Side-chain swaps in an antibody against a Bacillota resolvase

The binder, an antibody Fv, covers a patch of helices and adjoining loops on a resolvase from Bacillota, where hydrophobic side chains lie among charged and polar ones.

Target sequence: MTKYGYARVSTASQSTKEQIQQLLENGVEKNIFSEKFTGTKRDRPKFNQLLDCLKPGDEIVVTELDRFARNTREALEIIEPLLDDNVTIKVLNLGTIENTSGE

Starting antibody: VH: EVKLVESGGGLVKPGGSLKLSCAASGFEFEYYRMSWVRQTADKRLEWVASIRASGKTHYSGSVKGRFTISRDIARNILYLQMSSLRSEDTAMYYCARSKIALKPLEYWGQGTLVTVSA VL: DVVVTQTPLSLPVSLGDQASISCRSSQSVTDSNGNTYLEWYLQKPGQSPKLLIYKGSKLASGVPDRFSGSGSGTDFTLKISRVEAEDLGVYYCFQTFTDPETFGGGTKLEIK

A model of the two together, with the target as the first chain:
């Protein structure tokens, strides 16, 4: 089981440091993927690199849900398949989203 | 509904080139590993090439250096550019989509036939 | 390359029989954590292949429970507890542990 961190910002460099610090404090000391929007399209090269590394039993950690998914529709379209593949999603300000058998 | 539709197959002479397309719909195309798999007349299956969410590509030894897998994320199209074609490249070519964190080829298209003949 | 060998090449059966198909890889396709990178596909006449089993033993969505997969390491078995007409076709195993990913040669399940 490997923990991966994902950080995403649009404007504030301090916000990036805060996200990375929160990931570190929550046990994600390596495998942190970070990117910022540059005003171009919906490109997420670091997120896509994170997806390449995933195996069943792994966990993705983000500070807030809007770092992980751009809107509610995208959240459903990526979170559900990841849960079906036995990937846990931890959102530090909300809790853990996971596919628990028998529940 | 996940849907994959291949096109661009045809008859081509040895040494020629051909570009296959696979139109994809019903899922967030950029996040999935996509593959080309071919089936020869004797019913053998051979994995040809894959492209991952990051854009990283992998090729079988039989096609490396001759084939290029690519994609147009905005249009949801997977491509296979084939060059220096040989008779042993004659096959039905399938487009396939894997799961995100797992490699099984969960969805397949109907295939497009490529015939390489003098 | 990992060579994947299927036996038998042809399996004639009567409807309602049990069927068993073997897949053997030249190297282990199970990692040190116990994850198995072996799948089974069925190709019915005139159709594209369809995923039946992944991770060696997990049924794909919509696959009836008369199908089962077992094995680890290098030796794998697909079983059909009671063959039905819609089960006829060619079965392939596929390893995804090591590039290049490789298919077995296929096993044709057909009526006696």
């Amino acid at each position: 089981m490997t923990k991966y961190g994902y950080a995403r910002v649009s404007t504030a460099s301090q916000s990036t440091k805060e996200q990375i610090q929160q990931l570190l404090e929550n046990g994600v000391e390596k495998n942190i993927f970070s990117e910022k929007f540059t005003g171009t399209k919906r490109d997420r090269p670091k997120f896509n690199q994170l997806l390449d590394c995933l195996k069943p039993g792994d966990e993705i950690v983000v500070t807030e849900l809007d770092r992980f998914a751009r809107n509610t529709r995208e959240a459903l379209e990526i979170i559900e398949p990841l849960l079906d593949d036995n990937v846990t999603i931890k959102v530090l300000n909300l809790g853990t989203i996971e596919n628990t058998s028998g529940e | 509904e996940v849907k994959l539709v291949e096109s661009g197959g045809g008859l081509v002479k040895p040494g020629g080139s051909l570009k296959l397309s696979c139109a994809a719909s019903g899922f967030e195309f950029e996040y999935y590993r996509m593959s080309w798999v071919r089936q020869t007349a004797d019913k053998r299956l051979e994995w040809v090439a894959s492209i991952r969410a990051s854009g990283k590509t992998h090729y079988s030894g039989s096609v490396k250096g001759r084939f290029t897998i690519s994609r147009d994320i905005a249009r949801n199209i997977l491509y296979l550019q084939m060059s220096s074609l040989r008779s042993e490249d004659t096959a039905m070519y399938y487009c396939a989509r894997s799961k995100i964190a797992l490699k099984p080829l969960e969805y397949w298209g109907q295939g497009t036939l490529v015939t390489v003949s003098a | 390359d990992v060579v994947v060998t299927q036996t038998p090449l042809s399996l004639p059966v009567s409807l309602g029989d049990q069927a068993s198909i073997s897949c053997r890889s030249s190297q282990s396709v199970t990692d040190s954590n116990g994850n198995t990178y072996l799948e089974w596909y069925l190709q019915k006449p005139g159709q594209s292949p369809k995923l039946l089993i992944y991770k060696g033993s997990k049924l794909a969505s919509g696959v009836p429970d008369r199908f089962s997969g077992s094995g680890s390491g290098t030796d794998f078995t697909l079983k059909i507890s009671r063959v039905e007409a819609e089960d006829l076709g060619v079965y392939y195993c596929f390893q995804t542990f090591t590039d290049p990913e490789t298919f077995g040669g296929g096993t044709k399940l057909e009526i006696k």

H: and L: mark the antibody's heavy and light chains, each numbered sequentially; target residues have no prefix. All structures and outcomes here are computed from predicted complexes, not measured. Each round is compared with the reference, the best design up to that point.

Round 1. H:Ser54, in CDR-H2, rests against Gln49 and hydrogen bonds to Asp52 through backbone and side chain. What does H:Ser54→Glu do?

Result: Predicted affinity falls sharply, and no reliable complex emerges. Glutamate probably crowds the site and repels Asp52.

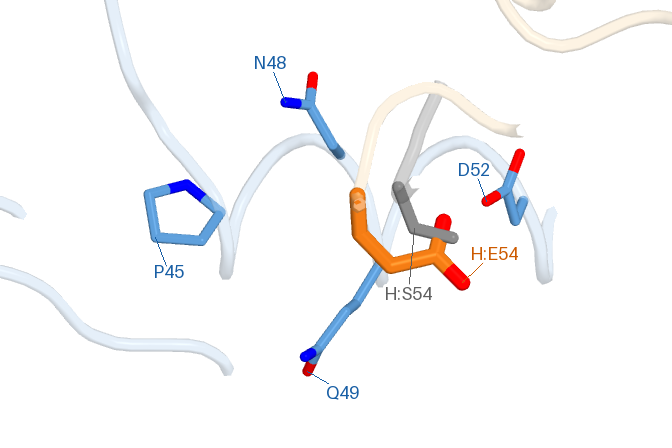
H:Ser54→Glu near Gln49 and Asp52, with the old side chain gray, the new one orange and target residues blue. In every panel, a dashed line is a polar contact in that particular model; the text goes by what most predictions agree on, which may be fewer bonds.

Round 2. How does H:Ser54→Thr fare, keeping a hydroxyl at this contact with Gln49 and Asp52?

Result: It is a far poorer predicted binder, with an uncertain pose. Even an added methyl seems too much here.

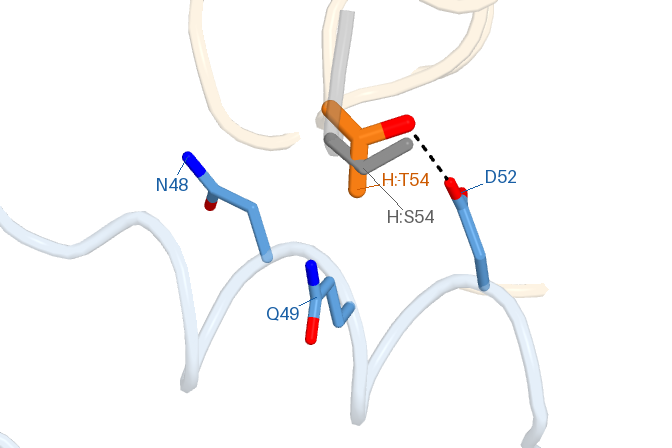
H:Ser54→Thr beside Asn48, Gln49 and Asp52.

Round 3. In CDR-H1, H:Tyr31 lies against Phe47, Asn48, Leu51 and Ile78, while H:Tyr32 grazes Pro81. What follows from H:Tyr31→Val, H:Tyr32→Leu and H:Ser54→Asn together?

Result: The variant underperforms badly in silico and cannot be placed with confidence. Losing the rings or disturbing the Asp52 bonds could each be responsible.

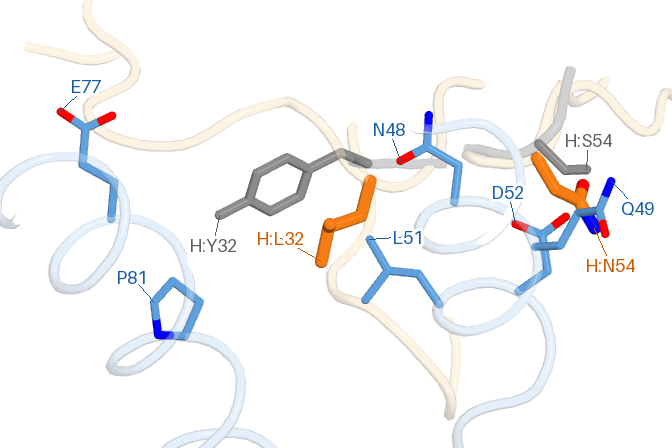
H:Ser54→Asn and H:Tyr32→Leu overlaid on the reference pose, near Asp52 and Pro81.

Round 4. H:Ile100, in CDR-H3, touches Leu82, and its backbone bonds to Asp85. What is the effect of H:Ile100→Tyr?

Result: The swap is predicted to be severely damaging, leaving no dependable pose. A long, rigid ring may not fit against this helix.

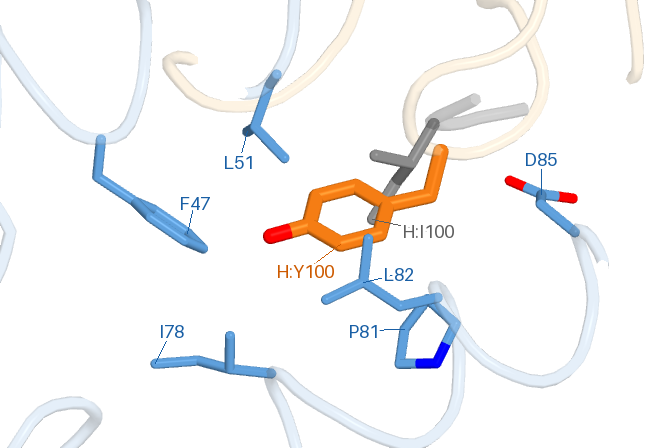
H:Ile100→Tyr with Pro81, Leu82 and Asp85.

Round 5. H:Lys99 only brushes Asp85. What happens when H:Lys99→Leu joins H:Tyr31→Leu and H:Ile100→Leu, at the contacts around Leu51 and Leu82?

Result: Predicted affinity is much lower, and the binding mode is unresolved. Hydrophobicity alone apparently cannot replace the original shapes and charge, though no single swap can be blamed.

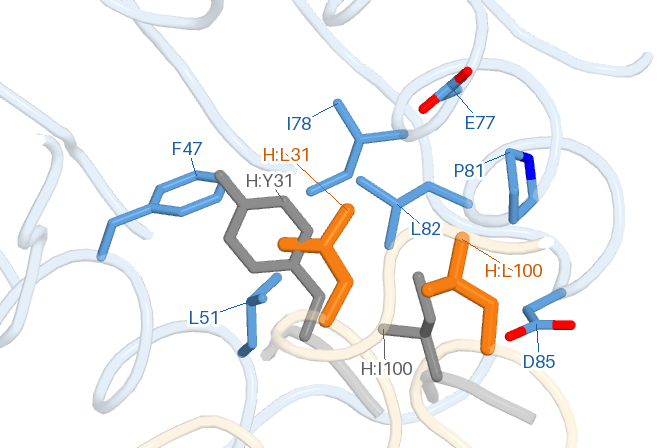
H:Tyr31→Leu and H:Ile100→Leu overlaid on the reference pose, near Phe47, Leu51 and Leu82.

Round 6. H:Tyr32 has only its faint contact with Pro81. How does H:Tyr32→Lys compare?

Result: It underperforms heavily in silico, with no trustworthy placement. So slight a contact does not explain the loss; perhaps the ring supports the antibody's own loops.

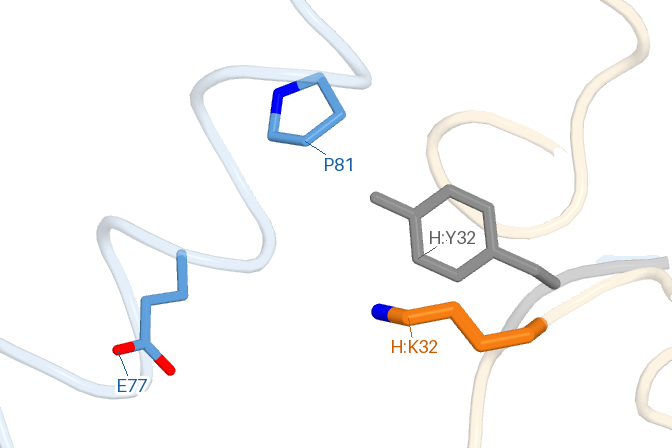
H:Tyr32→Lys near Glu77 and Pro81.

Round 7. H:Ala101 nestles against Leu54, Lys55 and Asp85, bonding to Asp85 through its backbone. What comes of pairing H:Ala101→Tyr with H:Tyr31→Lys at the Phe47 patch?

Result: Predicted affinity falls, and the pose is in doubt. Either bulk at H:101 or a charge on the hydrophobic patch might account for it.

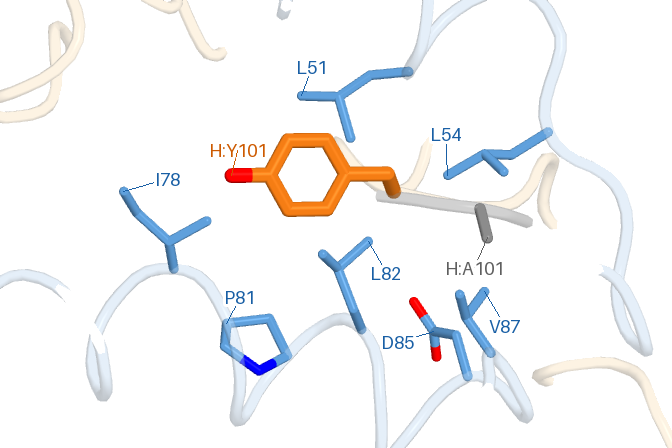
H:Ala101→Tyr among Leu54, Leu82, Asp85 and Val87.

Round 8. H:Glu30 hydrogen bonds to Asn48. H:Ala53 meets Asn48 and Leu51, and its backbone bonds to Asp52. What do H:Glu30→Ser and H:Ala53→Val do?

Result: This is a poorer predicted binder, without a convincing pose. Serine may fall short of Asn48, or valine may push CDR-H2 off the helix.

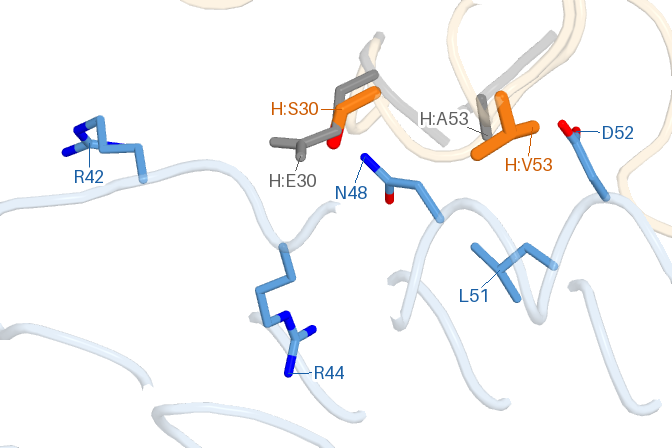
H:Ala53→Val and H:Glu30→Ser around Asn48, Leu51 and Asp52.

Round 9. L:Lys55, in CDR-L2, skims Pro56. How does L:Lys55→Phe fare alongside H:Ser54→Asn at the Asp52 contact?

Result: Predicted affinity drops steeply, and the complex is poorly defined. Given rounds 1 and 2, losing the serine is a likely cause, though phenylalanine is not tested alone.

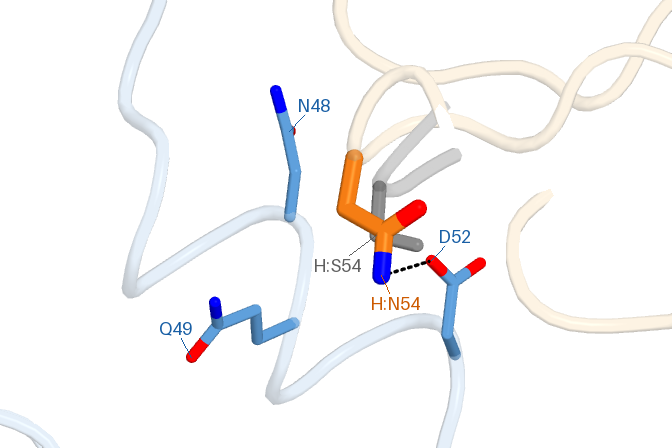
H:Ser54→Asn beside Asn48, Gln49 and Asp52.

Round 10. H:Leu102 leans on Pro56, and H:Lys103 has no steady contact with the target. What do H:Leu102→Ser and H:Lys103→Arg bring?

Result: The pair outperforms the reference in silico and is carried forward. H:Ser102 still touches Pro56 and now bonds to Asp85 through backbone and hydroxyl, while H:Arg103 stays clear of the target. Elsewhere, H:Tyr31 bonds to Arg44, H:Lys99 settles against Asp85 and L:Lys55 against Pro56. A smaller residue may let the loop seat more closely, but arginine could contribute indirectly.

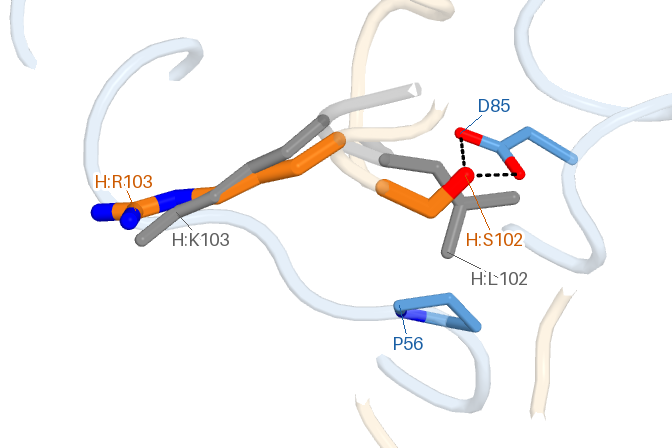
H:Leu102→Ser and H:Lys103→Arg with Pro56 and Asp85.

Round 11. With H:Ala101 lying by Leu54, Lys55 and Asp85, what does H:Ala101→His do on its own?

Result: It is predicted to be very damaging, and no credible pose remains. The space probably cannot hold a ring, which also fits round 7.

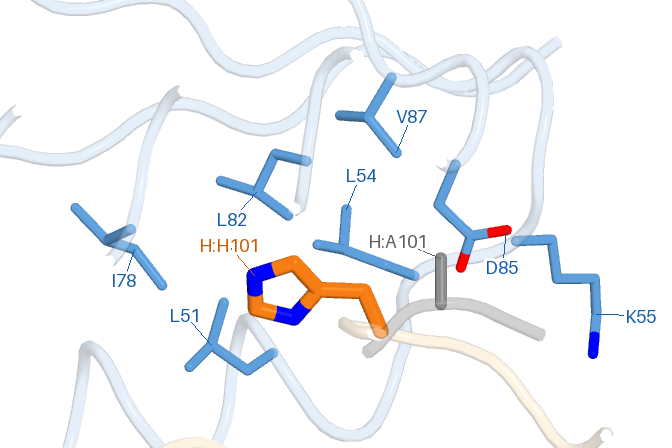
H:Ala101→His overlaid on the reference pose, near Leu54, Lys55 and Asp85.

Round 12. H:Arg52 lies against the target's Asp52 and hydrogen bonds to its backbone. What follows from H:Arg52→Met?

Result: Predicted affinity rises, and methionine enters the reference. It keeps the packing but loses the bond, so the contacts alone do not explain the gain. Arginine formed no salt bridge here, and a neutral chain may cost less to shield from water.

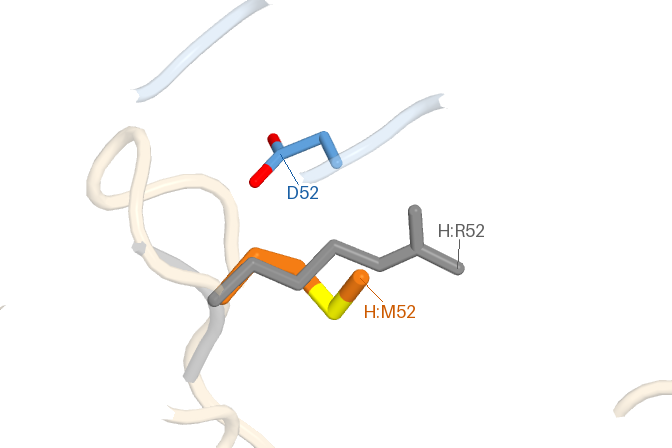
H:Arg52→Met against the target's Asp52.

Round 13. H:Glu28, salt-bridged to Arg42 in the starting design, sits near the like-charged Glu77. L:Tyr37 grazes Lys55 and Pro56, and L:Lys58 makes no lasting contact. How do H:Glu28→Ile, L:Tyr37→Met and L:Lys58→Thr fare?

Result: The variant is a better predicted binder and becomes the reference. H:Ile28 rests on Glu77, and neither new light-chain residue holds a steady contact. In CDR-L1, L:Ser32 gains a hydrogen bond to Lys55, and L:Asn33 bonds to the backbones of Met1 and Pro56, while H:Glu30 stops packing against Asn48. Relieved repulsion and a resettled CDR-L1 are both plausible causes.

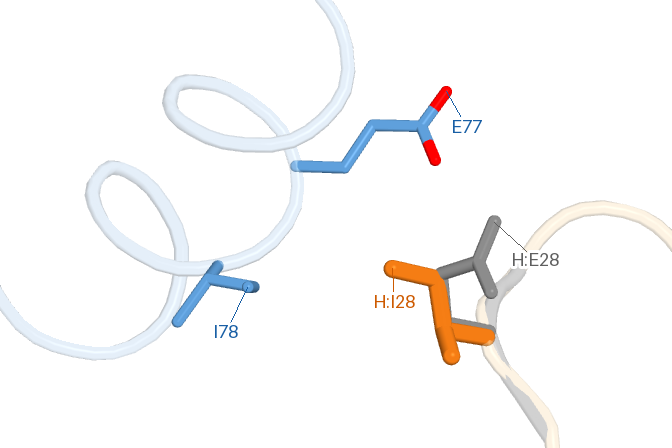
H:Glu28→Ile beside Glu77 and Ile78.

Round 14. H:Ala101 now also touches Pro56, while L:Asn35 lies against that proline and bonds to its backbone. What about H:Ala101→Met with L:Asn35→Phe?

Result: Predicted affinity is far lower. Methionine keeps alanine's contacts and reaches Val87; phenylalanine covers Pro56, Gly57 and Asn86 but loses the backbone bond. H:Ile100 gains Pro81 and L:Lys55 bonds to Asn86, yet L:Lys55 leaves Pro56 and H:Ile28 leaves Glu77. The added bulk may shift the antibody, so wider contact need not mean better fit.

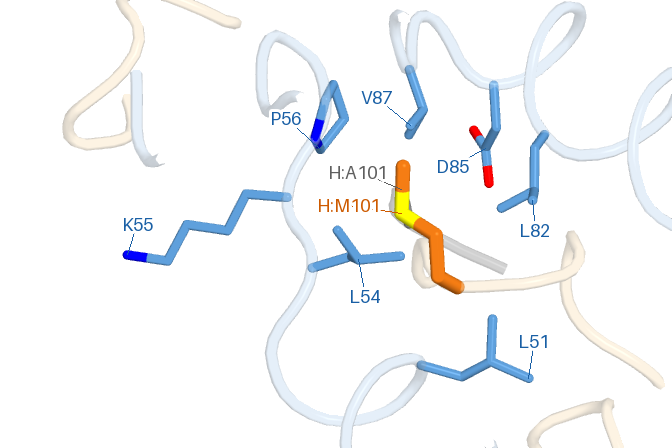
H:Ala101→Met among Leu54, Pro56, Asp85 and Val87.

Round 15. H:Ser102 touches Pro56 and bonds to Asp85, and L:Ser32 bonds to Lys55. What do H:Ser102→Val and L:Ser32→Thr change?

Result: The swaps are predicted to be tolerated, with little difference, so the reference stays. Threonine keeps the Lys55 bond. Valine retains Pro56 but gives up the Asp85 bonds, and H:Ala101 loses Pro56. H:Ile100 may compensate, touching Pro81 and bonding to Asp85 through its backbone. The hydroxyl at H:102 therefore seems dispensable.

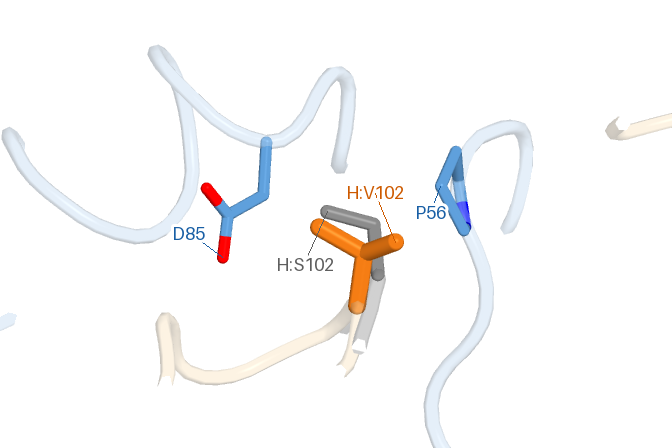
H:Ser102→Val with Pro56 and Asp85.

The best design overall comes from round 13 and carries H:Glu28→Ile, H:Arg52→Met, H:Leu102→Ser, H:Lys103→Arg, L:Tyr37→Met and L:Lys58→Thr. Its interface is confidently modelled, and its predicted affinity is much higher than the starting antibody's.

Final sequence: VH: EVKLVESGGGLVKPGGSLKLSCAASGFIFEYYRMSWVRQTADKRLEWVASIMASGKTHYSGSVKGRFTISRDIARNILYLQMSSLRSEDTAMYYCARSKIASRPLEYWGQGTLVTVSA VL: DVVVTQTPLSLPVSLGDQASISCRSSQSVTDSNGNTMLEWYLQKPGQSPKLLIYKGSTLASGVPDRFSGSGSGTDFTLKISRVEAEDLGVYYCFQTFTDPETFGGGTKLEIK

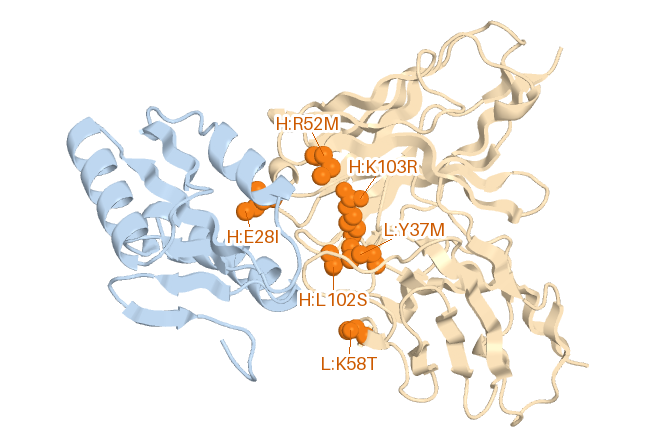
The whole final complex, with the target pale blue, the antibody pale orange and the changed side chains as orange spheres.

What does this target want from a binder? The predictions favor small residues where the loops press closest: serine at H:54 to bond with Asp52, alanine at H:101 with its backbone bonded to Asp85, and probably alanine at H:53. At H:102, serine or valine serves. Around Phe47, Leu51, Ile78 and Leu82, they favor keeping H:Tyr31 and H:Ile100, although H:Tyr31 is only ever changed in combination. H:Tyr32 is also worth keeping despite its slight contact.

Beside the acidic Asp52 and Glu77, the predictions favor neutral packing: methionine at H:52 and, less certainly, isoleucine at H:28. Along Lys55 and Pro56, the best model uses small hydrogen-bonding residues at L:32, L:33 and L:35. The changes to avoid are enlarging H:54 or H:101, putting a bulky ring at H:100, and placing acidic side chains beside the target's own.